Designing a minibinder for a Nostocales two-component response regulator

The target is a two-component response regulator from Nostocales, or possibly one domain of it.

Target sequence: MKDLTSEKPRVLIADDDECIQIIFSFLLEQEGWEVKQARDGQEALDSVLKWQPNLLLMDYEMPKLTGAEVYQKLQLYGIKITVILISSYIDLEQLAASLGIIYYLHKPFDIPDFFKIIKFACKNLICKG

Starting binder sequence: MERYERLLELLRESMPGWKVELLEEAMELAESRGVKEESLENLLDRIEEYFRRKVERRRRRRQ

Here is the predicted structure of the unmutated complex.
Amino acid sequence: MKDLTSEKPRVLIADDDECIQIIFSFLLEQEGWEVKQARDGQEALDSVLKWQPNLLLMDYEMPKLTGAEVYQKLQLYGIKITVILISSYIDLEQLAASLGIIYYLHKPFDIPDFFKIIKFACKNLICKG
Amino acid sequence: MERYERLLELLRESMPGWKVELLEEAMELAESRGVKEESLENLLDRIEEYFRRKVERRRRRRQ
Repeated sequence: MKDLTSEKPRVLIADDDECIQIIFSFLLEQEGWEVKQARDGQEALDSVLKWQPNLLLMDYEMPKLTGAEVYQKLQLYGIKITVILISSYIDLEQLAASLGIIYYLHKPFDIPDFFKIIKFACKNLICKG
Repeated sequence: MERYERLLELLRESMPGWKVELLEEAMELAESRGVKEESLENLLDRIEEYFRRKVERRRRRRQ
């Protein structure tokens, strides 16, 4: 794991839950990520376009734009980014499949599962192991 | 630590249990990894600020 020590990978956390934002930011900063937060779907979309994160951790239920709408706009714009859908939505697996989102994590979850999905989603590029 | 334990008691009254458990796990992991004391204090500062805003909003609604 050599090249990650010279440049921090970037993660955007798109979730309107302030508590989740605080906890995720702490965990990911300790793993060496540069972290930004988005508290609604429009801010998430804008931040992806302006900041170009390597990873997007995205809730489905957000103000202004849902996670589905954010993802669909990103596809329309031709933006390719690793996305993990993290939500309490009941049929999250089916929702993710319908959107073409490969990686998802159902709320509630624990920290081992949180890091497991991140490692899985990022194993070819910038994951720390 | 007295600050941390006091904060957890307050949070258990105001948020879903799984979120409190997630915070507990995050703190335990950080401590086991020897995370800088400053980073742990920053986390607690952010959580206390969050709780303070939540309590202030509840107080305004009751008045």

Every structure and binding outcome described here is a computed prediction, and none has been tested by experiment.

1. The first design makes the swaps L22E, A26G and I47F, and computed binding goes down sharply. In the starting binder, L22 of helix 2 rests against target I23, F109, D110 and I111, A26 meets target L27, and I47 of helix 3 meets target I22. The variant cannot be placed on the target with confidence, so its contacts are unknown. A charge on a mostly oily patch, a helix-weakening glycine and a bulky ring could each be responsible. The starting binder stays.

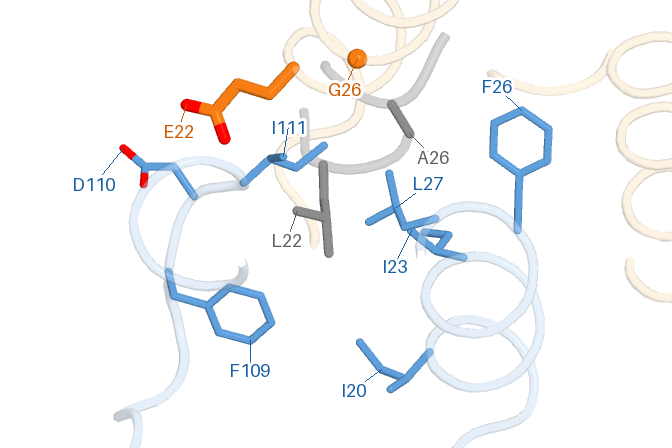
L22E and A26G are overlaid on the earlier pose near target I23, L27, F109 and I111, with old side chains in gray, new ones in orange and target residues in blue. Throughout, dashed lines are the polar contacts of just the one model drawn; the text goes by what most predictions agree on, which may be fewer bonds.

2. Together, E25Q and S39E are predicted to boost binding. Binder E25 holds a negative charge close to target D110, which is also negative. Glutamine removes that charge while keeping the hydrogen bond to the backbone of target I111, and it lies against both residues. On helix 3, S39 only grazes target F26 and Q30, whereas E39 hydrogen-bonds to that Q30. Relieved repulsion and the new bond may both help, and both swaps carry forward.

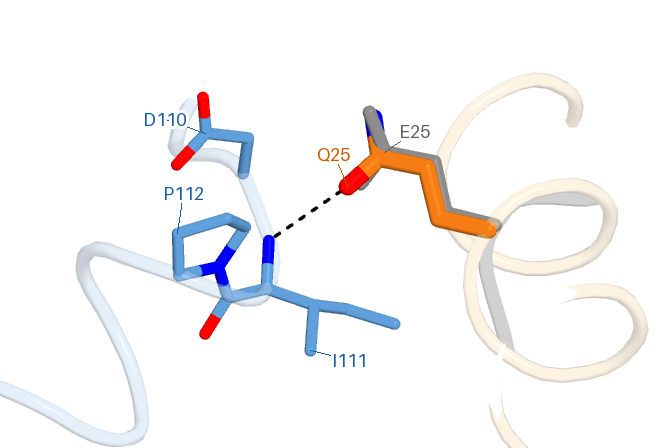
E25Q is shown beside target D110, I111 and P112.

3. With L22I and L29E, predicted affinity is much lower than for the best design so far. Isoleucine at binder position 22 still reaches target I23, F109 and I111 but loses D110, as does binder Q25. Binder L29 lightly brushes target L27, I111 and F115, and glutamate makes no lasting contact there. Isoleucine branches closer to the backbone and may fit less well, while a charge is a poor match for those hydrophobic neighbors. Neither swap is kept.

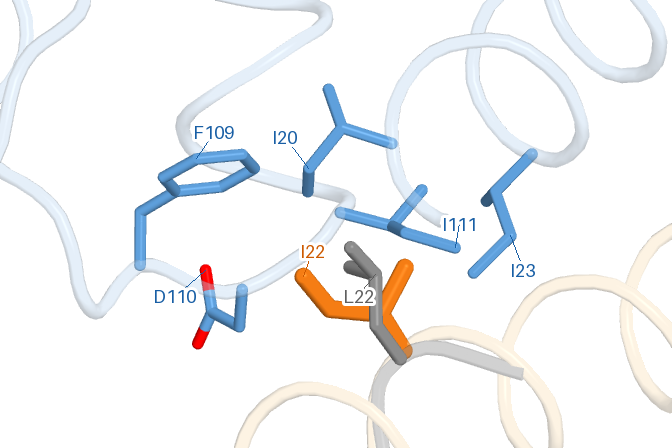
L22I appears among target I20, I23, F109, D110 and I111.

4. Computed binding goes up with E2T and Y50W. Binder position 2 stays clear of the target with either residue. On helix 3, tryptophan covers target E18 and C19 just as tyrosine does, and binder K19 gains a contact with target I20. The broader ring may bury more surface, although it is not tested apart from E2T. This becomes the best design so far.

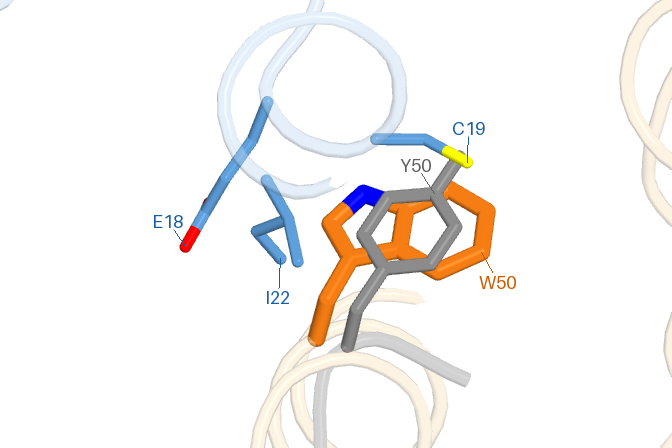
Y50W is shown next to target E18, C19 and I22.

5. The pair W18E and E24D is predicted to diminish binding. Binder W18, on helix 2, spreads across target I20 and the loop residues K107, P108 and F109. Glutamate retains only P108, and binder L22 loses target F109 and D110. Small gains, binder L23 with target I23 and binder L29 with target F115, do not appear to compensate. Since binder position 24 is off the interface, the missing ring is the likelier cause, and the design is set aside.

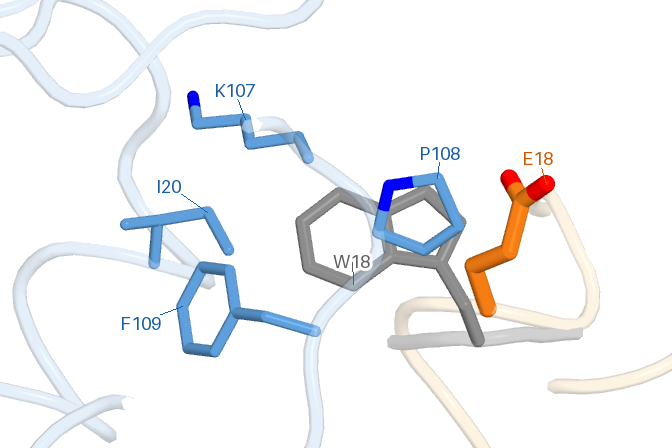
W18E is drawn with target I20, K107, P108 and F109.

6. Predicted affinity is higher with E21S, E39K and R46K. Binder position 21 has no lasting contact before or after, and K46 on helix 3 leans on target I22 as arginine does. K39 gives up the hydrogen bond to target Q30 and only skims it and F26, so that bond seems dispensable. The contacts do not explain the gain. All three swaps join the best design so far.

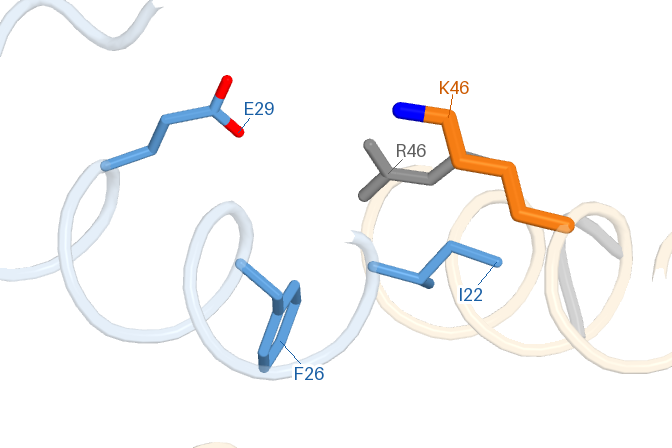
R46K is shown near target I22, F26 and E29.

7. Combining L23W, L40F and W50Y sends computed binding far down. Binder W23 reaches target I22 and I23, where leucine only grazes I23, but F40 loses leucine's faint contact with target F26. Y50 keeps target E18 without C19, and binder A26 parts from target L27. Tyrosine does reach C19 in the starting binder, so the new rings at 23 and 40 may be shifting the helices. The swaps are discarded.

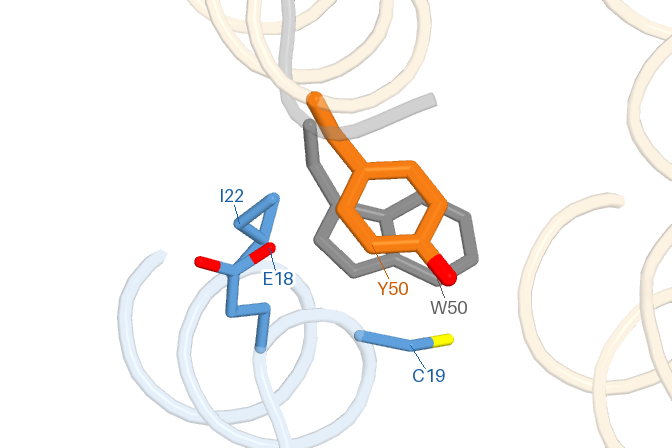
W50Y appears beside target E18, C19 and I22.

8. L22I returns alongside Q25W, and the pair is predicted to diminish binding greatly. Binder I22 trades target D110 for F24 and I111. W25 lies against target L27, I111 and F115 but forfeits the hydrogen bond to the I111 backbone. Binder A26, R33 and I47 also pick up contacts, which shows that touching more of the target need not mean a better fit. The lost bond and the reshaped side chain at 22 are both suspects, and neither swap stays.

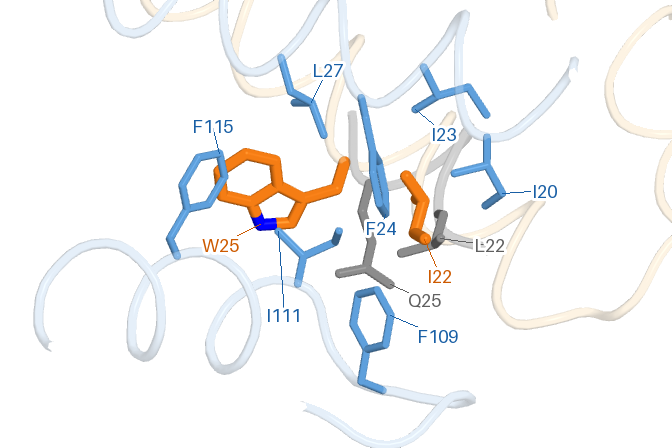
L22I and Q25W are shown among target I23, F24, L27, F109, I111 and F115.

9. For W18I, L29F and K39Q, predicted affinity is lower. Binder I18 keeps only target P108 from the tryptophan's footprint, and binder M15 and L22 lose target C19 and D110, respectively. F29 extends beyond target F115 to L27, E31 and I111, while Q39 remains as marginal as lysine. The result suggests that being hydrophobic is not enough at binder position 18, where a broad ring seems to matter. The best design so far is unchanged.

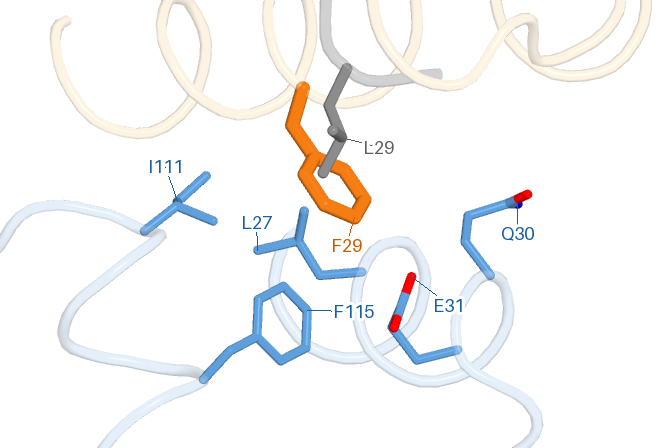
L29F is drawn with target L27, Q30, E31, I111 and F115.

10. G17P and E31I leave computed binding about level. Both positions lie in binder helix 2, and neither engages the target before or after. Proline can disrupt a helix but is often tolerated in the first turn, which may apply at 17. The swaps are not adopted.

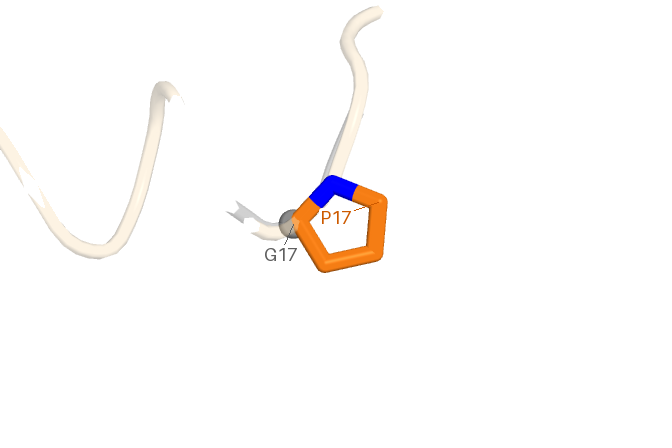
G17P is shown with no target residue near enough to draw.

11. With Q25R and A30Q, computed binding goes down steeply. Binder R25 forms a salt bridge with target D110 but gives up both the backbone hydrogen bond and the side-chain contact at target I111. The glutamine at binder position 30 keeps alanine's contact with target F26 and also reaches target Q30. The salt bridge may be a poor trade for the I111 interactions, or the longer residue at 30 may crowd the interface. Both swaps are dropped.

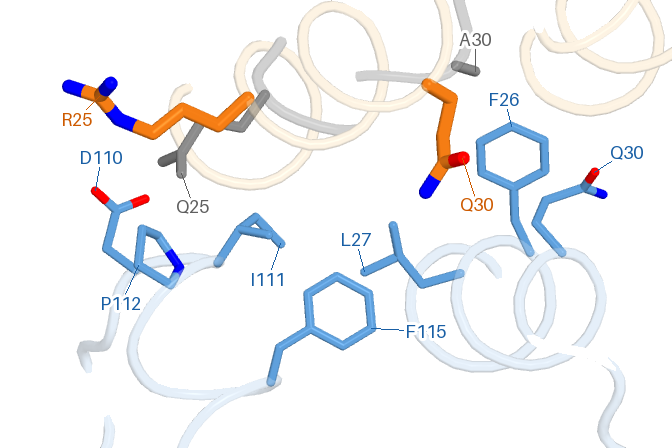
Q25R and A30Q appear near target F26, Q30, D110 and I111.

12. Q25M with K39Y is predicted to diminish binding. Binder M25 touches target D110 and I111, but its side chain has no hydrogen-bond donor for the I111 backbone. Y39, like lysine, only brushes target F26 and Q30. Methionine is close to glutamine in size, so the missing bond is the most plausible explanation. The best design so far stands.

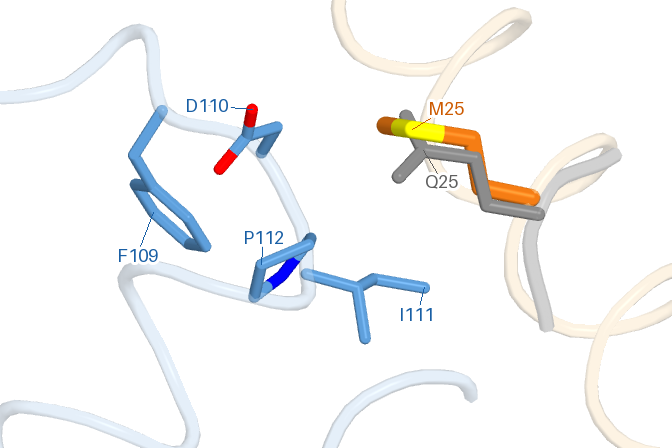
Q25M is shown beside target F109, D110, I111 and P112.

13. Predicted affinity is essentially the same after E13L and K54Y. Binder position 13 in helix 1 and position 54 in helix 3 make no lasting contact with the target, so the added hydrophobic surface has no partner there. Binder M15 loses target C19, which suggests that this contact contributes little. Neither swap is retained.

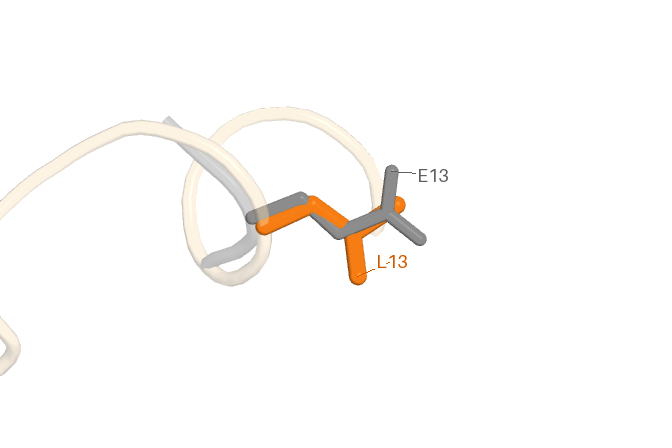
E13L is drawn without target residues, since none lies close by.

14. L29F and R33K are predicted to leave binding roughly unchanged. Binder F29 adds target L27 and E31 to the F115 contact, and K33 preserves arginine's salt bridge with target E31. Elsewhere, binder Q25 gains a hydrogen bond to target D110, W18 loses target F109, and L22 exchanges target D110 for I111. Phenylalanine seems tolerated at 29, which points further toward W18I as the trouble in design 9. These swaps do not carry forward.

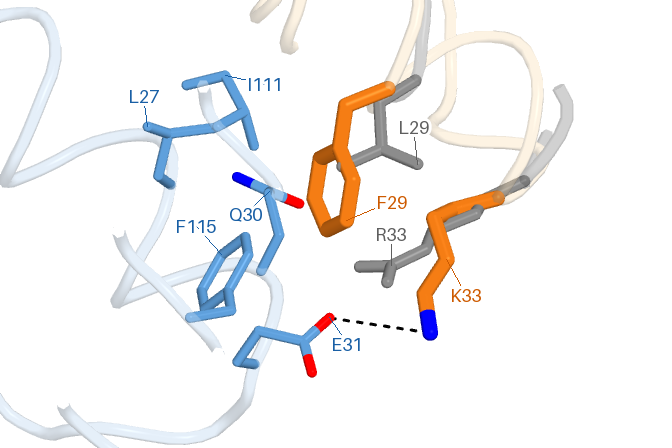
L29F and R33K are shown with target L27, Q30, E31, I111 and F115.

15. Under A26I, L29D and V35S, predicted affinity is far lower. Binder I26 reaches target F26 and I111 as well as L27, but binder A30 loses target F26, perhaps because the larger neighbor props the helix away. D29 abandons target F115, and S35, in the loop after helix 2, lacks valine's contact with target Q30. Crowding and lost hydrophobic contact could both contribute, and the design is passed over.

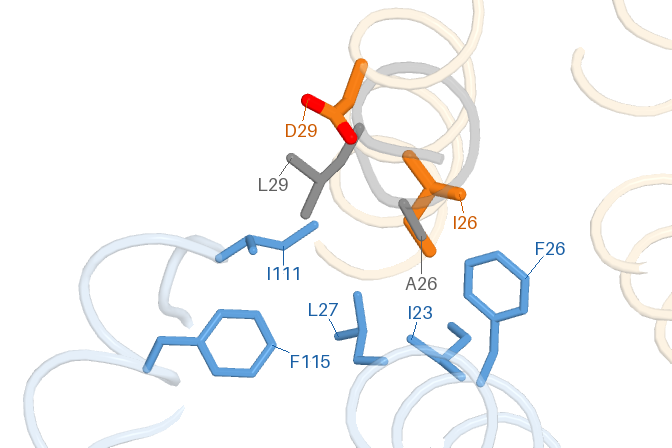
A26I and L29D appear among target I23, F26, L27, I111 and F115.

16. Computed binding goes down a long way with A30M, V35P and K46N. Binder M30 touches target F26 and Q30, P35 loses target Q30, and N46 stays against target I22. Binder L22, L23 and A26 gain contacts too. As in design 11, a large drop accompanies a larger residue at binder position 30, though proline may also reshape the loop. None of the swaps is kept.

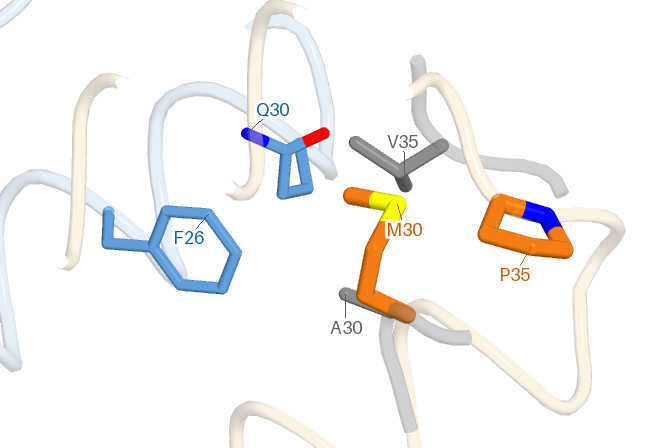
A30M and V35P are shown near target F26 and Q30.

17. S32A and K39L make little difference to predicted affinity. Binder position 32 in helix 2 stays off the target, and L39 skims target F26 and Q30 much as lysine does. Position 39 seems too peripheral for its charge to matter much, which supports reading design 12 as an effect of Q25M. The best design so far remains in place.

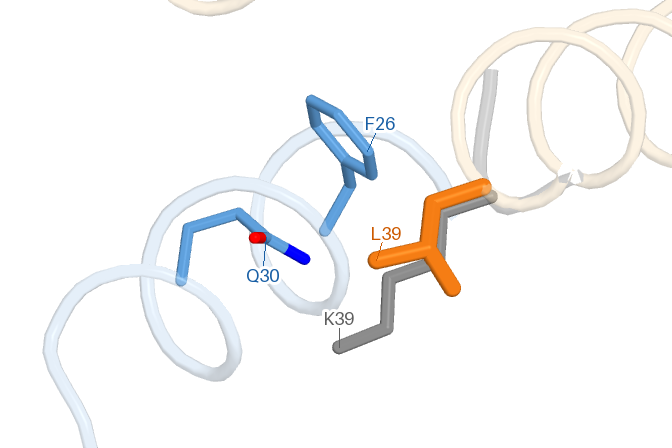
K39L is drawn beside target F26 and Q30.

18. The swaps A30N, L43F and I47T are predicted to diminish binding severely. Binder N30 still meets target F26, and F43 adds target I22 to leucine's contact with F26. The smaller, more polar T47 keeps only a faint touch on target I22, which binder W50 now reaches as well. Polar groups beside this hydrophobic face may be costly, as may extra bulk at 30 or 43. The design is not taken forward.

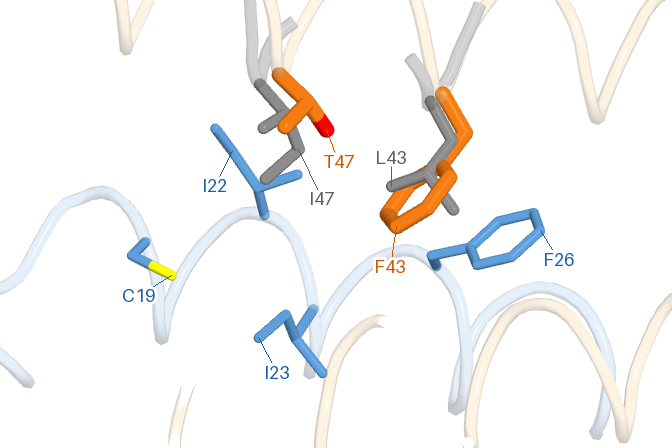
L43F and I47T are shown with target C19, I22, I23 and F26.

19. With W18N and V35Q, predicted affinity is lower. Binder N18 holds only target P108, losing I20, K107 and F109, and binder L22 loses target D110. Q35 keeps valine's contact with target Q30 and adds a hydrogen bond to it. Charged, aliphatic and now neutral polar replacements for W18 all shrink its footprint in the same way, making the lost ring the likely cause. Neither swap is adopted.

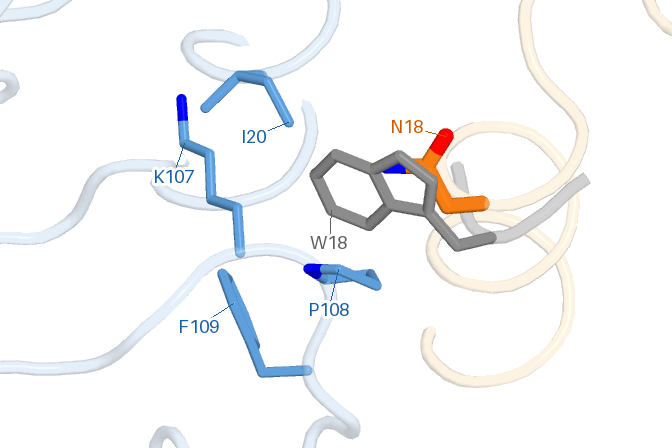
W18N appears next to target I20, K107, P108 and F109.

The best design overall is design 6, which differs from the start by E2T, E21S, E25Q, S39K, R46K and Y50W. Its predicted affinity is much higher than the starting binder's, and its interface is modelled with confidence.

Final binder sequence: MTRYERLLELLRESMPGWKVSLLEQAMELAESRGVKEEKLENLLDKIEEWFRRKVERRRRRRQ

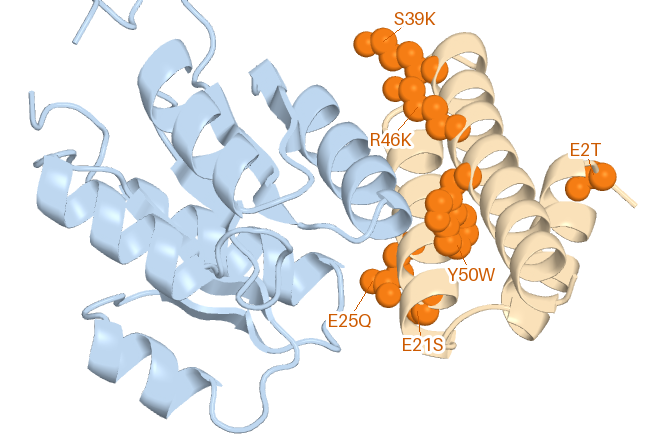
The whole final complex shows the target in pale blue, the binder in pale orange and the side chains that differ from the start as orange spheres.

The predictions favor a binder that covers this target's hydrophobic face closely with helices 2 and 3. Because the swaps come in groups, the best-supported preferences are those that recur. Binder position 18 calls for tryptophan, spanning target I20 and K107 to F109. Position 22 favors leucine against target I23 and F109. Position 25 favors glutamine, which hydrogen-bonds to the target I111 backbone without placing a negative charge beside D110.

Alanine suits binder positions 26 and 30, facing target L27 and F26, and position 29 takes leucine or phenylalanine against target F115. On helix 3, the favored design sets L43 against target F26, K46 and I47 against target I22, and W50 over target E18 and C19. Around the edges, binder K19, R33 and R53 form salt bridges with target D17, E31 and E18, respectively. Lysine appears to serve at 33 too, and position 39 looks permissive.

The predictions argue against shrinking binder W18, giving up the hydrogen bond at 25, enlarging the alanines at 26 and 30, putting acidic residues at 22 or 29, and adding rings at 23, 40, 43 or 47. They favor side chains that fit the available space and keep the existing interactions over ones that simply touch more of the target.